Interviewer: The target is a LysR family transcriptional regulator from Gammaproteobacteria, possibly a single domain of it.

Target sequence: MENQNSPLVNNDPFLRDLLLFSVIAKRGSFSAAGTELGISPAHVSKRVLALEETLSCKLFNRTTRRVSITKDGETMLVWAQTIMDNVNGYAGDITG

Starting minibinder sequence: SRERRERLKRRYEELERALEEEIRAAEEAERAQGGGPERARRKRRRLQRLLVPVRKSLEQLEHGFPEAALEVILEELRKVMVAIAAQ

Predicted complex (target, then binder):
């Protein structure tokens, strides 16, 4: 299923990965986030790792099976949510 | 470093000023009559909401959040502002 977010998100790899991060945090599940965004579970993990490298910080703890967000992840989530809210508001209603 | 942080702070302040200019332009467009006011009002509100993360970033610079992250966020916020303003 295609991502139904604004063209700005779809055409910017960083914003796309930031959206993925925010959905993982919201859903509490890498698998559920992948299903929502049409991304395989292996690809979800790979993109989160790439995002963490770009940001120079860890967003999720690697030592647990369940989703566990780091302190830096919590802070980054504030920006991610704020950016997505503004981007989605720009594009109007967004279907998830 | 302190020098990198000061440069980043100035870049965020420049973005804040650019955003305020776009908001002012949208406000002037709102006063124009016809079908344009609704589009201009929507644009103004979206630009105003974008001030929130910009100002949050300025606060986080003082609290030592990773500068690499704030640099990437700056570039993305600038892109979003440009896209909204182009509507």

Designer: Every structure and binding outcome here is a prediction from modelled complexes of the two, rather than a measurement.

Interviewer: The first candidate has serine in place of Arg49, in the binder's second helix. The arginine only grazes the target's Asn86, Gly89 and Tyr90. Should I expect a boost in binding?

Designer: Yes, a boost is predicted, and this candidate becomes the reference for comparison. Serine sits lightly against the target's Thr82 and Asn86, while binder Phe65 and Val72 lose some packing. The contacts don't explain the gain, though shedding a bulky, little-used side chain may help.

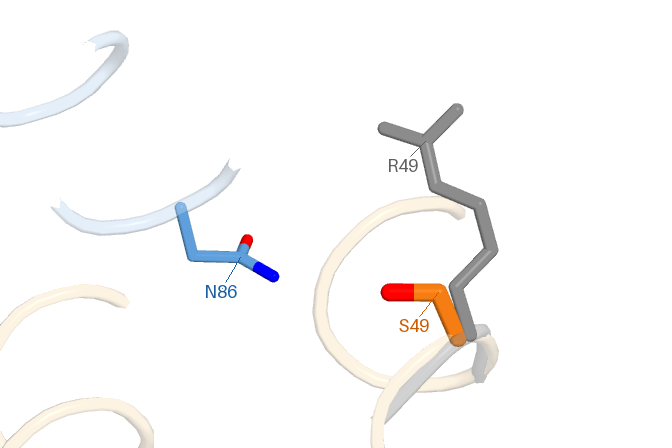
Serine in place of Arg49 near target Asn86, with the old binder laid onto the new pose and, as in all close-ups, the old side chain gray, the new one orange and target residues blue. Throughout, dashed lines are the polar contacts of just the one model drawn; the discussion ignores those that don't recur across predictions.

Interviewer: Take phenylalanine in place of Ala83, in the binder's third helix, where alanine has no steady contact in the reference. Briefly, how does that change binding?

Designer: It boosts predicted binding and is carried forward. The ring rests against the target's Leu8, so a longer side chain probably reaches a hydrophobic surface that alanine cannot reliably cover.

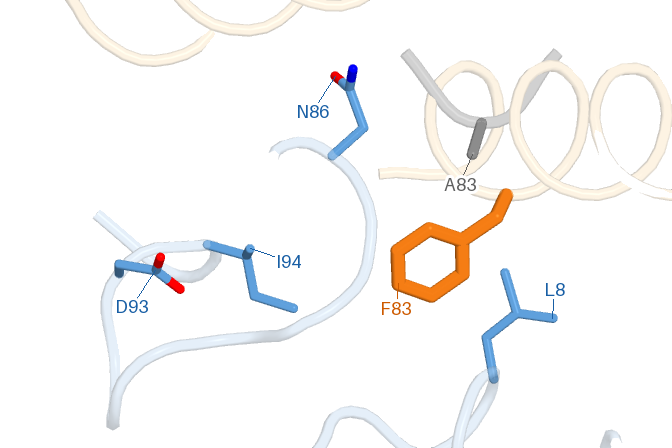
Phenylalanine in place of Ala83, with target Leu8, Asn86, Asp93 and Ile94.

Interviewer: In the same helix, binder Val72 lies against the target's Phe14. Does methionine in place of Val72 enhance binding?

Designer: Yes, it is predicted to, and it joins the reference. Methionine keeps Phe14 and adds the target's Thr54 and Leu55. Its long, flexible, nonpolar chain likely fills this patch better than a short, branched valine.

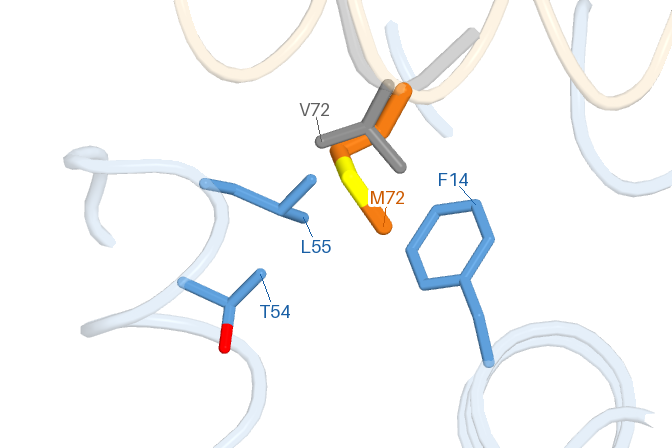
Methionine in place of Val72, with target Phe14, Thr54 and Leu55.

Interviewer: Binder Leu77, also in the third helix, packs against the target's Ile83. Does serine in place of Leu77 leave affinity intact?

Designer: No, predicted affinity drops, so leucine stays. Serine hydrogen-bonds to the target's Trp79, but binder Pro53 and Ser57 lose their own hydrogen bonds to that residue. The new polar contact seems a poor trade for those bonds and for leucine's hydrophobic packing.

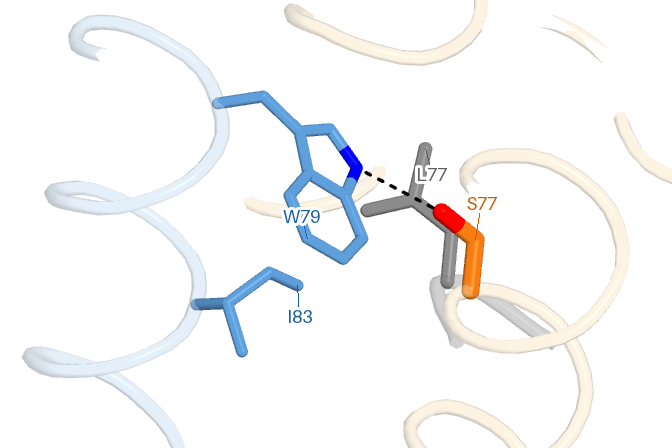
Serine in place of Leu77, with target Trp79 and Ile83.

Interviewer: I only have budget for mutations that improve binding. Does histidine in place of Arg46 qualify? That arginine, in the second helix, hydrogen-bonds to the backbone of the target's Asn86.

Designer: It doesn't; predicted binding is about flat, and the reference stands. Histidine also hydrogen-bonds to Asn86 and leans on both it and the target's Tyr90. The position appears to tolerate another polar side chain, without profiting from the extra packing.

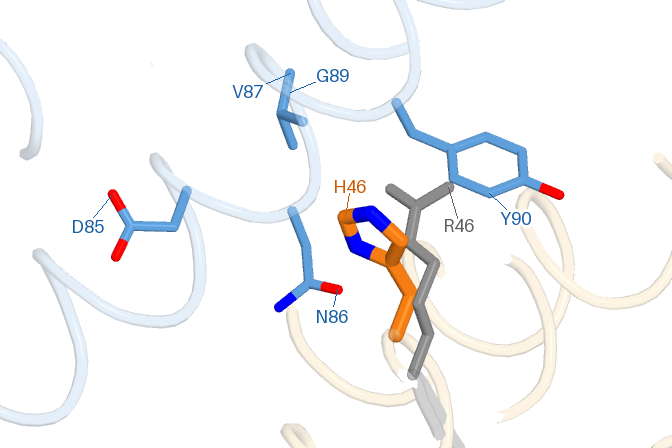
Histidine in place of Arg46, with target residues including Asn86 and Tyr90.

Interviewer: Binder Pro66, in the loop between the second and third helices, touches the target's Ser56. Should I expect glycine in place of Pro66 to boost binding?

Designer: No, expect a steep decline, so the reference keeps proline. Glycine makes no lasting contact. Proline also restricts the backbone, and the flexibility of glycine may unsettle the loop that positions binder Phe65.

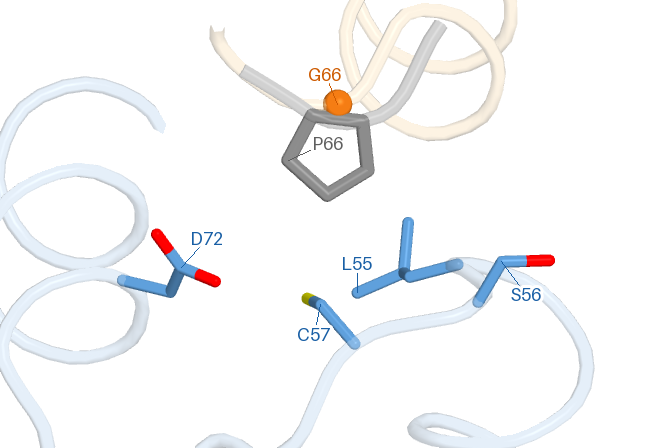
Glycine in place of Pro66, with target Leu55, Ser56, Cys57 and Asp72.

Interviewer: In the third helix, binder Val80 rests against the target's Asn86. What does serine in place of Val80 do?

Designer: It erodes predicted binding and is set aside. Serine finds no stable partner, and binder Ile84 also loses touch with Asn86. A small polar group probably underfills a spot that lies near the target's hydrophobic Ile83 and Val87.

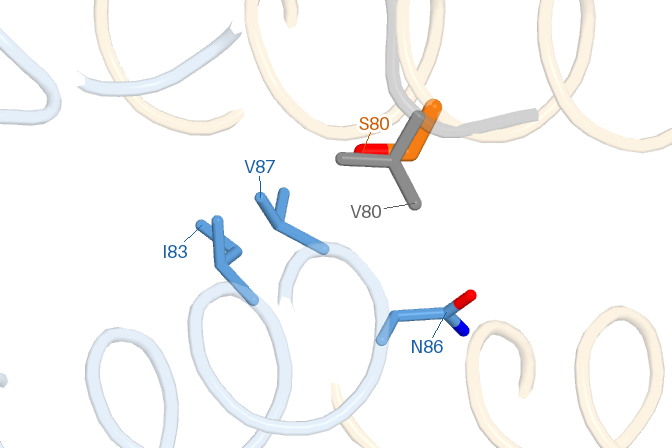
Serine in place of Val80, with target Ile83, Asn86 and Val87.

Interviewer: This candidate combines glutamate in place of Arg42, glutamine in place of Leu50 and phenylalanine in place of Glu76. In the second helix, Arg42 forms a salt bridge with the target's Asp93, and Leu50 brushes its Thr82 and Asn86. In the third, Glu76 touches the target's Phe14 and Leu15, near the like-charged Asp12. Does the combination enhance binding?

Designer: No, it sharply reduces predicted binding, and none of it is kept. The salt bridge disappears, Gln50 meets Asn86, and Phe76 adds the target's Ile83, while binder Pro66 and Val80 lose contacts. The charge reversal or crowding by the ring could be responsible, but the mutations can't be separated.

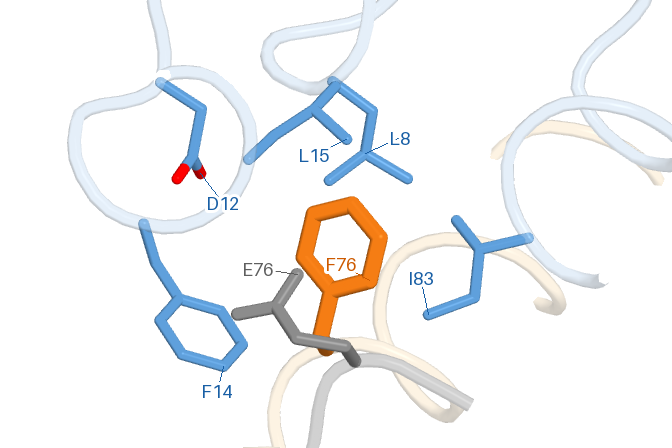
Phenylalanine in place of Glu76, with target Leu8, Asp12, Phe14, Leu15 and Ile83.

Interviewer: Binder Gln60, in the second helix, lies across the target's Thr75 and Trp79. Does asparagine in place of Gln60 leave affinity intact?

Designer: No, computed affinity falls, so glutamine remains. Asparagine only skims Thr75 and no longer reaches Trp79. It has the same amide on a chain one carbon shorter, which suggests that length matters here.

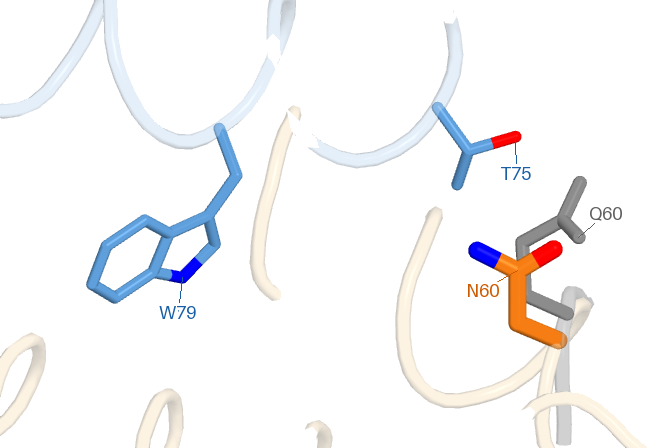
Asparagine in place of Gln60, with target Thr75 and Trp79.

Interviewer: Would isoleucine in place of Leu50 earn a share of my budget? That second-helix leucine makes only glancing contact with the target's Thr82 and Asn86.

Designer: It wouldn't; modelled binding is essentially flat, and the reference is unchanged. Isoleucine grazes the same residues. With so little contact, rearranging the branches of a nonpolar side chain probably matters little.

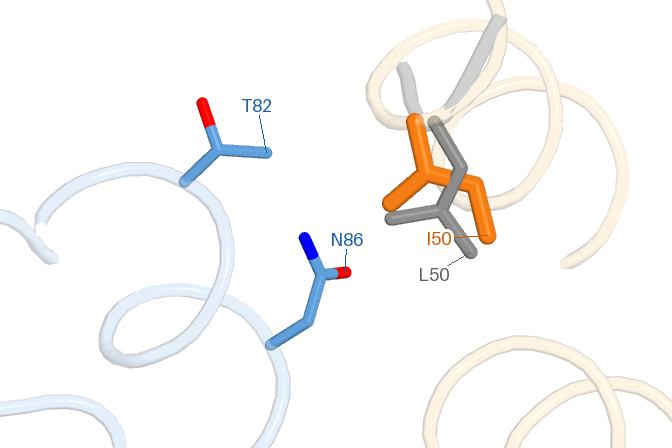
Isoleucine in place of Leu50, with target Thr82 and Asn86.

Interviewer: Consider arginine in place of Glu21, glutamine in place of Arg46 and lysine in place of Gln60. Glu21, in the first helix, has no steady target contact. Arg46 bonds to the backbone of the target's Asn86, and Gln60 covers its Thr75 and Trp79. Should I expect a boost?

Designer: No, expect about the same binding, so these aren't adopted. Arg21 stays clear of the target, Gln46 packs against Asn86, and Lys60 retains Thr75 and Trp79. That fits the idea that position 60 needs reach, although opposing effects could be cancelling.

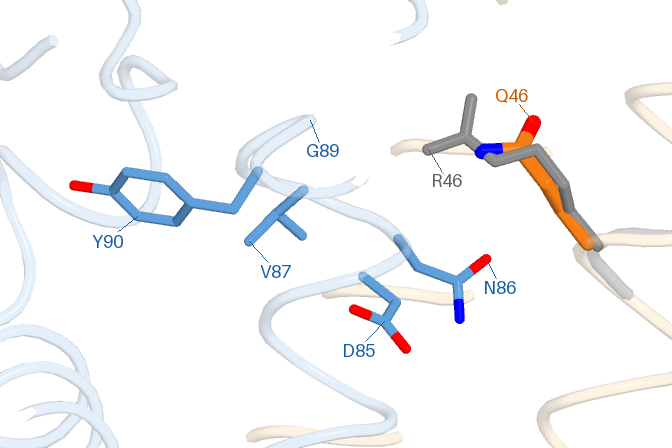
Glutamine in place of Arg46, with target residues including Asn86 and Tyr90.

Interviewer: Binder Leu70, early in the third helix, sits against the target's Trp79. How does phenylalanine in place of Leu70 change binding?

Designer: It erodes predicted binding severely, so leucine stays. Phenylalanine still touches Trp79, but binder Gln60 loses that contact and Val80 loses the target's Asn86. The space beside the tryptophan seems to suit leucine's shape, and a rigid ring may displace its neighbours.

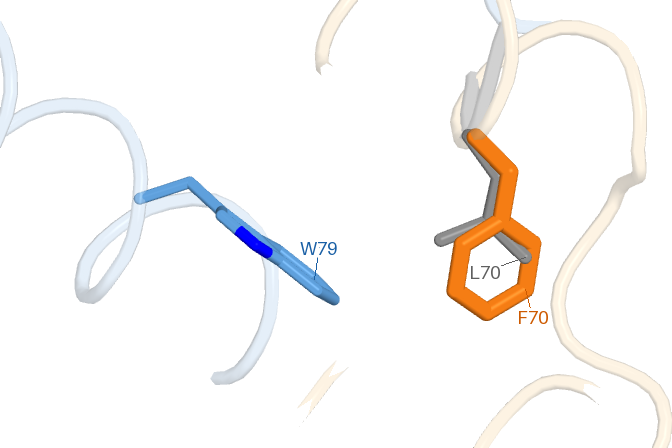
Phenylalanine in place of Leu70, with target Trp79.

Interviewer: Another candidate has lysine in place of Arg39, glycine in place of Ser57 and glutamine in place of Phe83. In the second helix, Arg39 has no stable partner, while Ser57 packs against and hydrogen-bonds to the target's Trp79. Phe83 shows no steady contact in the current reference model. Is binding enhanced?

Designer: No, predicted binding is roughly unaltered, and the reference holds. Lys39 makes no lasting contact, Gly57 just brushes Trp79, and Gln83 reaches the target's Leu8. So the serine's hydrogen bond may be dispensable, and position 83 may need length more than a ring, but neither mutation is isolated.

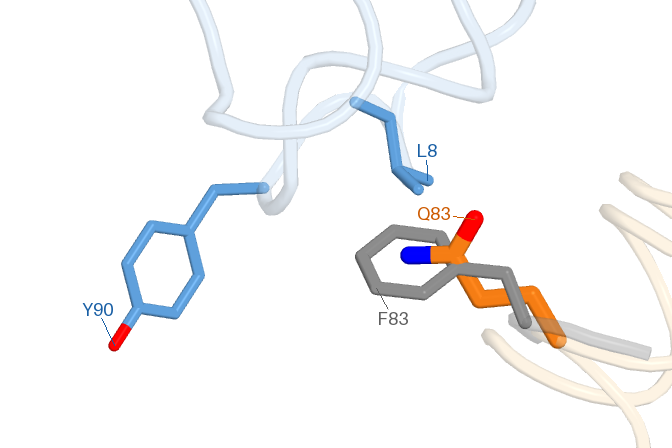
Glutamine in place of Phe83, with target Leu8 and Tyr90.

Interviewer: Binder Ile73, in the third helix, nestles among the target's Phe14, Met76 and Trp79. Does phenylalanine in place of Ile73 leave affinity intact?

Designer: No, predicted affinity drops steeply, and isoleucine is retained. The ring keeps Met76 and Trp79 and reaches the target's Leu18 and Ile83, but gives up Phe14. Binder Pro66 and Val80 lose their contacts too, so the added bulk may shift the whole helix.

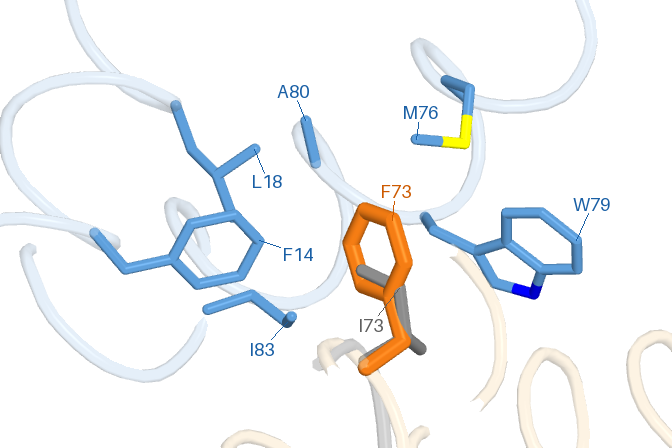
Phenylalanine in place of Ile73, with target residues including Phe14, Leu18, Met76, Trp79 and Ile83.

Interviewer: What about lysine in place of Leu77, the third-helix residue resting on the target's Ile83? Does that qualify as an improvement?

Designer: It doesn't; predicted binding goes far down, and the reference is kept. The model can't place this binder with confidence, so I can't describe new contacts. Burying a charge would be costly, and together with the serine result this suggests the position needs a nonpolar side chain.

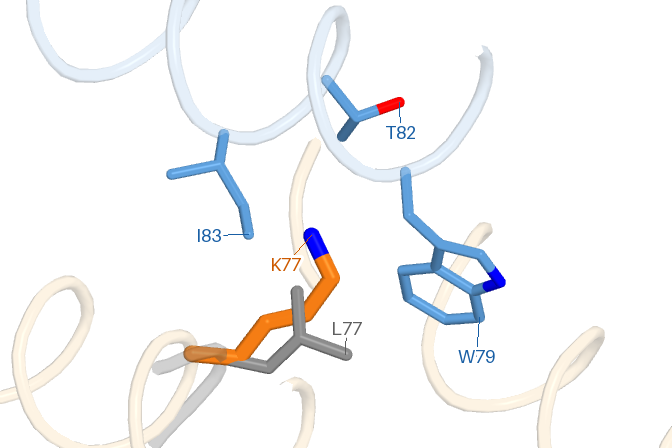
Lysine in place of Leu77, with target Trp79, Thr82 and Ile83.

Interviewer: Now take valine in place of Lys56, tryptophan in place of Ser57 and lysine in place of Pro66. Lys56 and Ser57 line the target's Trp79 from the second helix, the serine with a hydrogen bond, and Pro66 meets the target's Ser56 from the loop. Should I expect a boost?

Designer: No, expect a large decline, so all are dropped. Val56 loses contact, Trp57 spreads over the target's Thr75, Met76 and Trp79, and Lys66 still touches Ser56. Binder Gln60 and Phe65 come away from Trp79, and Pro53 loses its backbone bond there. Crowding or a looser loop could explain it, but no one mutation can be blamed.

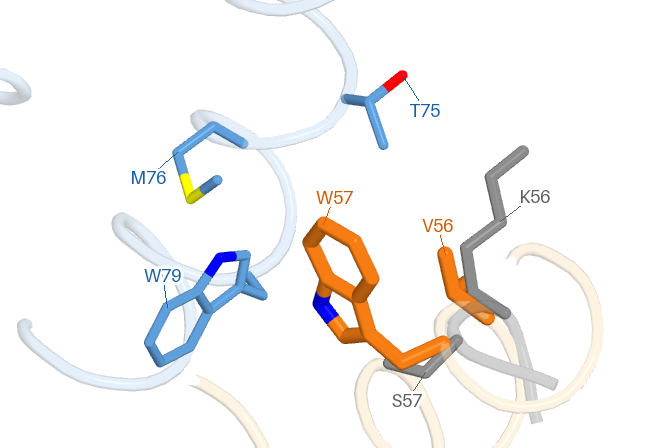
Tryptophan in place of Ser57 and valine in place of Lys56, with target Thr75, Met76 and Trp79.

Interviewer: Consider glutamine in place of Arg46, glycine in place of Pro53 and proline in place of Ala68. Arg46 bonds to the backbone of the target's Asn86. Pro53, in the second helix, touches the target's Thr82 and bonds through its backbone to Trp79. Ala68, at the start of the third helix, skims the target's Thr54, Leu55 and Ser56. How does binding change?

Designer: Predicted binding improves, making this the new reference. Gln46 keeps the hydrogen bond and adds packing against Asn86, Gly53 keeps the Trp79 bond but releases Thr82, and Pro68 settles against Ser56. Proline often suits the start of a helix and strains its middle, so both proline changes might help, but the credit belongs to the set.

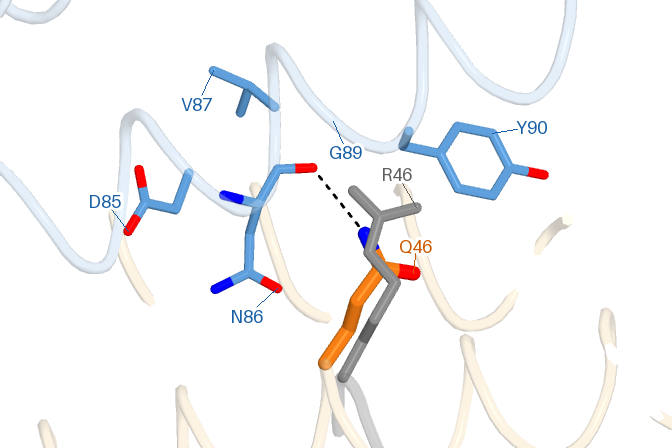
Glutamine in place of Arg46, with target Asp85, Asn86, Val87, Gly89 and Tyr90.

Interviewer: This candidate has isoleucine in place of Leu70, leucine in place of Glu76 and glutamate in place of Gln87. Leu70 contacts the target's Trp79, and Glu76 lies against its Phe14, Leu15 and Ile83, near Asp12. Gln87, at the binder's tail, has no steady contact. Does it enhance binding?

Designer: No, predicted binding is greatly reduced, and the reference stands. Ile70 lets go of Trp79, Leu76 keeps the same packing without the like charge, and Glu87 remains unengaged. Binder Gly53 loses its bond to Trp79, and Gln46 and Leu50 lose packing against the target's Asn86. Any benefit from removing the repulsion may be masked.

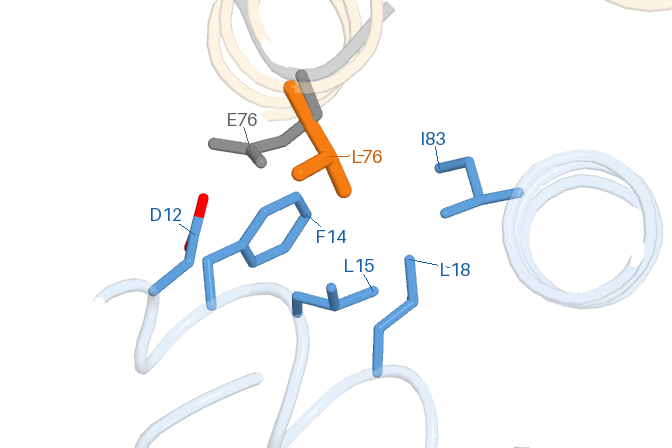
Leucine in place of Glu76, with target Asp12, Phe14, Leu15, Leu18 and Ile83.

Interviewer: And isoleucine in place of Leu70 alone, where leucine packs against the target's Trp79? Is affinity intact?

Designer: No, predicted affinity falls sharply, so leucine stays. Isoleucine scarcely reaches Trp79, binder Gly53 again loses its bond there, and Ser49 and Leu50 part from the target's Asn86. New contacts with the target's Tyr90 evidently don't compensate. This mutation could account for the previous candidate's decline by itself and, like phenylalanine, suggests that leucine's exact shape matters.

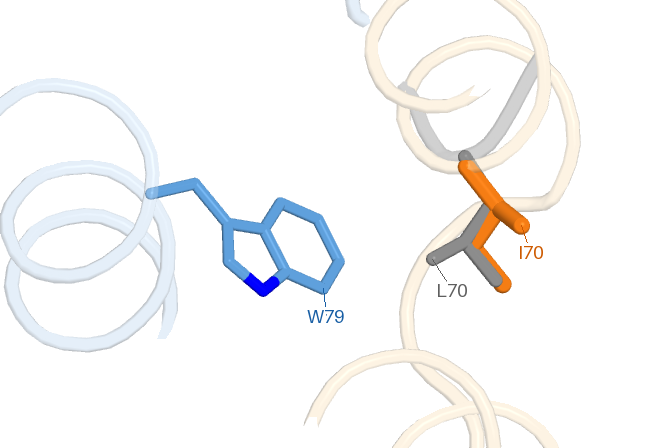
Isoleucine in place of Leu70, with target Trp79.

Interviewer: Which design comes out best overall?

Designer: The reference carrying Gln46, Ser49, Gly53, Pro68, Met72 and Phe83. It is predicted to bind far better than the starting design, and its interface is modelled with confidence.

Final sequence: SRERRERLKRRYEELERALEEEIRAAEEAERAQGGGPERARRKRRQLQSLLVGVRKSLEQLEHGFPEPALEMILEELRKVMVFIAAQ

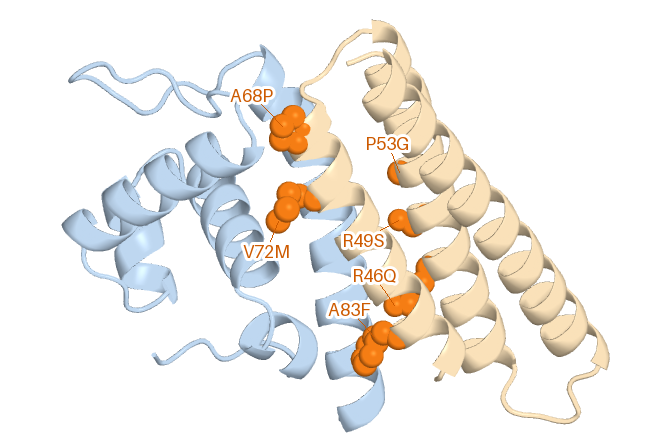
The whole final complex, with the target pale blue, the binder pale orange and the side chains that differ from the start as orange spheres.

Interviewer: So what does this target want from a binder?

Designer: The predictions favor a close fit around the target's Trp79 and the hydrophobic surface beside it. On the binder, that means leucine at 70, isoleucine at 73 and nonpolar side chains at 77 and 80, facing the target's Ile83 and Val87. Position 60 seems to need a long side chain and 57 a small one, with Phe65 covering the tryptophan from a loop that keeps Pro66.

Around that core, they favor methionine at 72 for the target's Phe14, Thr54 and Leu55, and a side chain at 83 long enough to reach its Leu8. Near the target's Asn86, serine suits binder position 49, and 46 accepts several polar residues. Gln46, Gly53 and Pro68 are supported only as a group. Binder Lys79 keeps a salt bridge to the target's Asp12, while the value of replacing nearby Glu76 is unresolved.

They argue against aromatic rings at 70 or 73, isoleucine at 70, serine at 77 or 80, lysine at 77, a shortened side chain at 60 and glycine at 66. Extra contacts are a poor guide when they disturb the packing around the target's Trp79.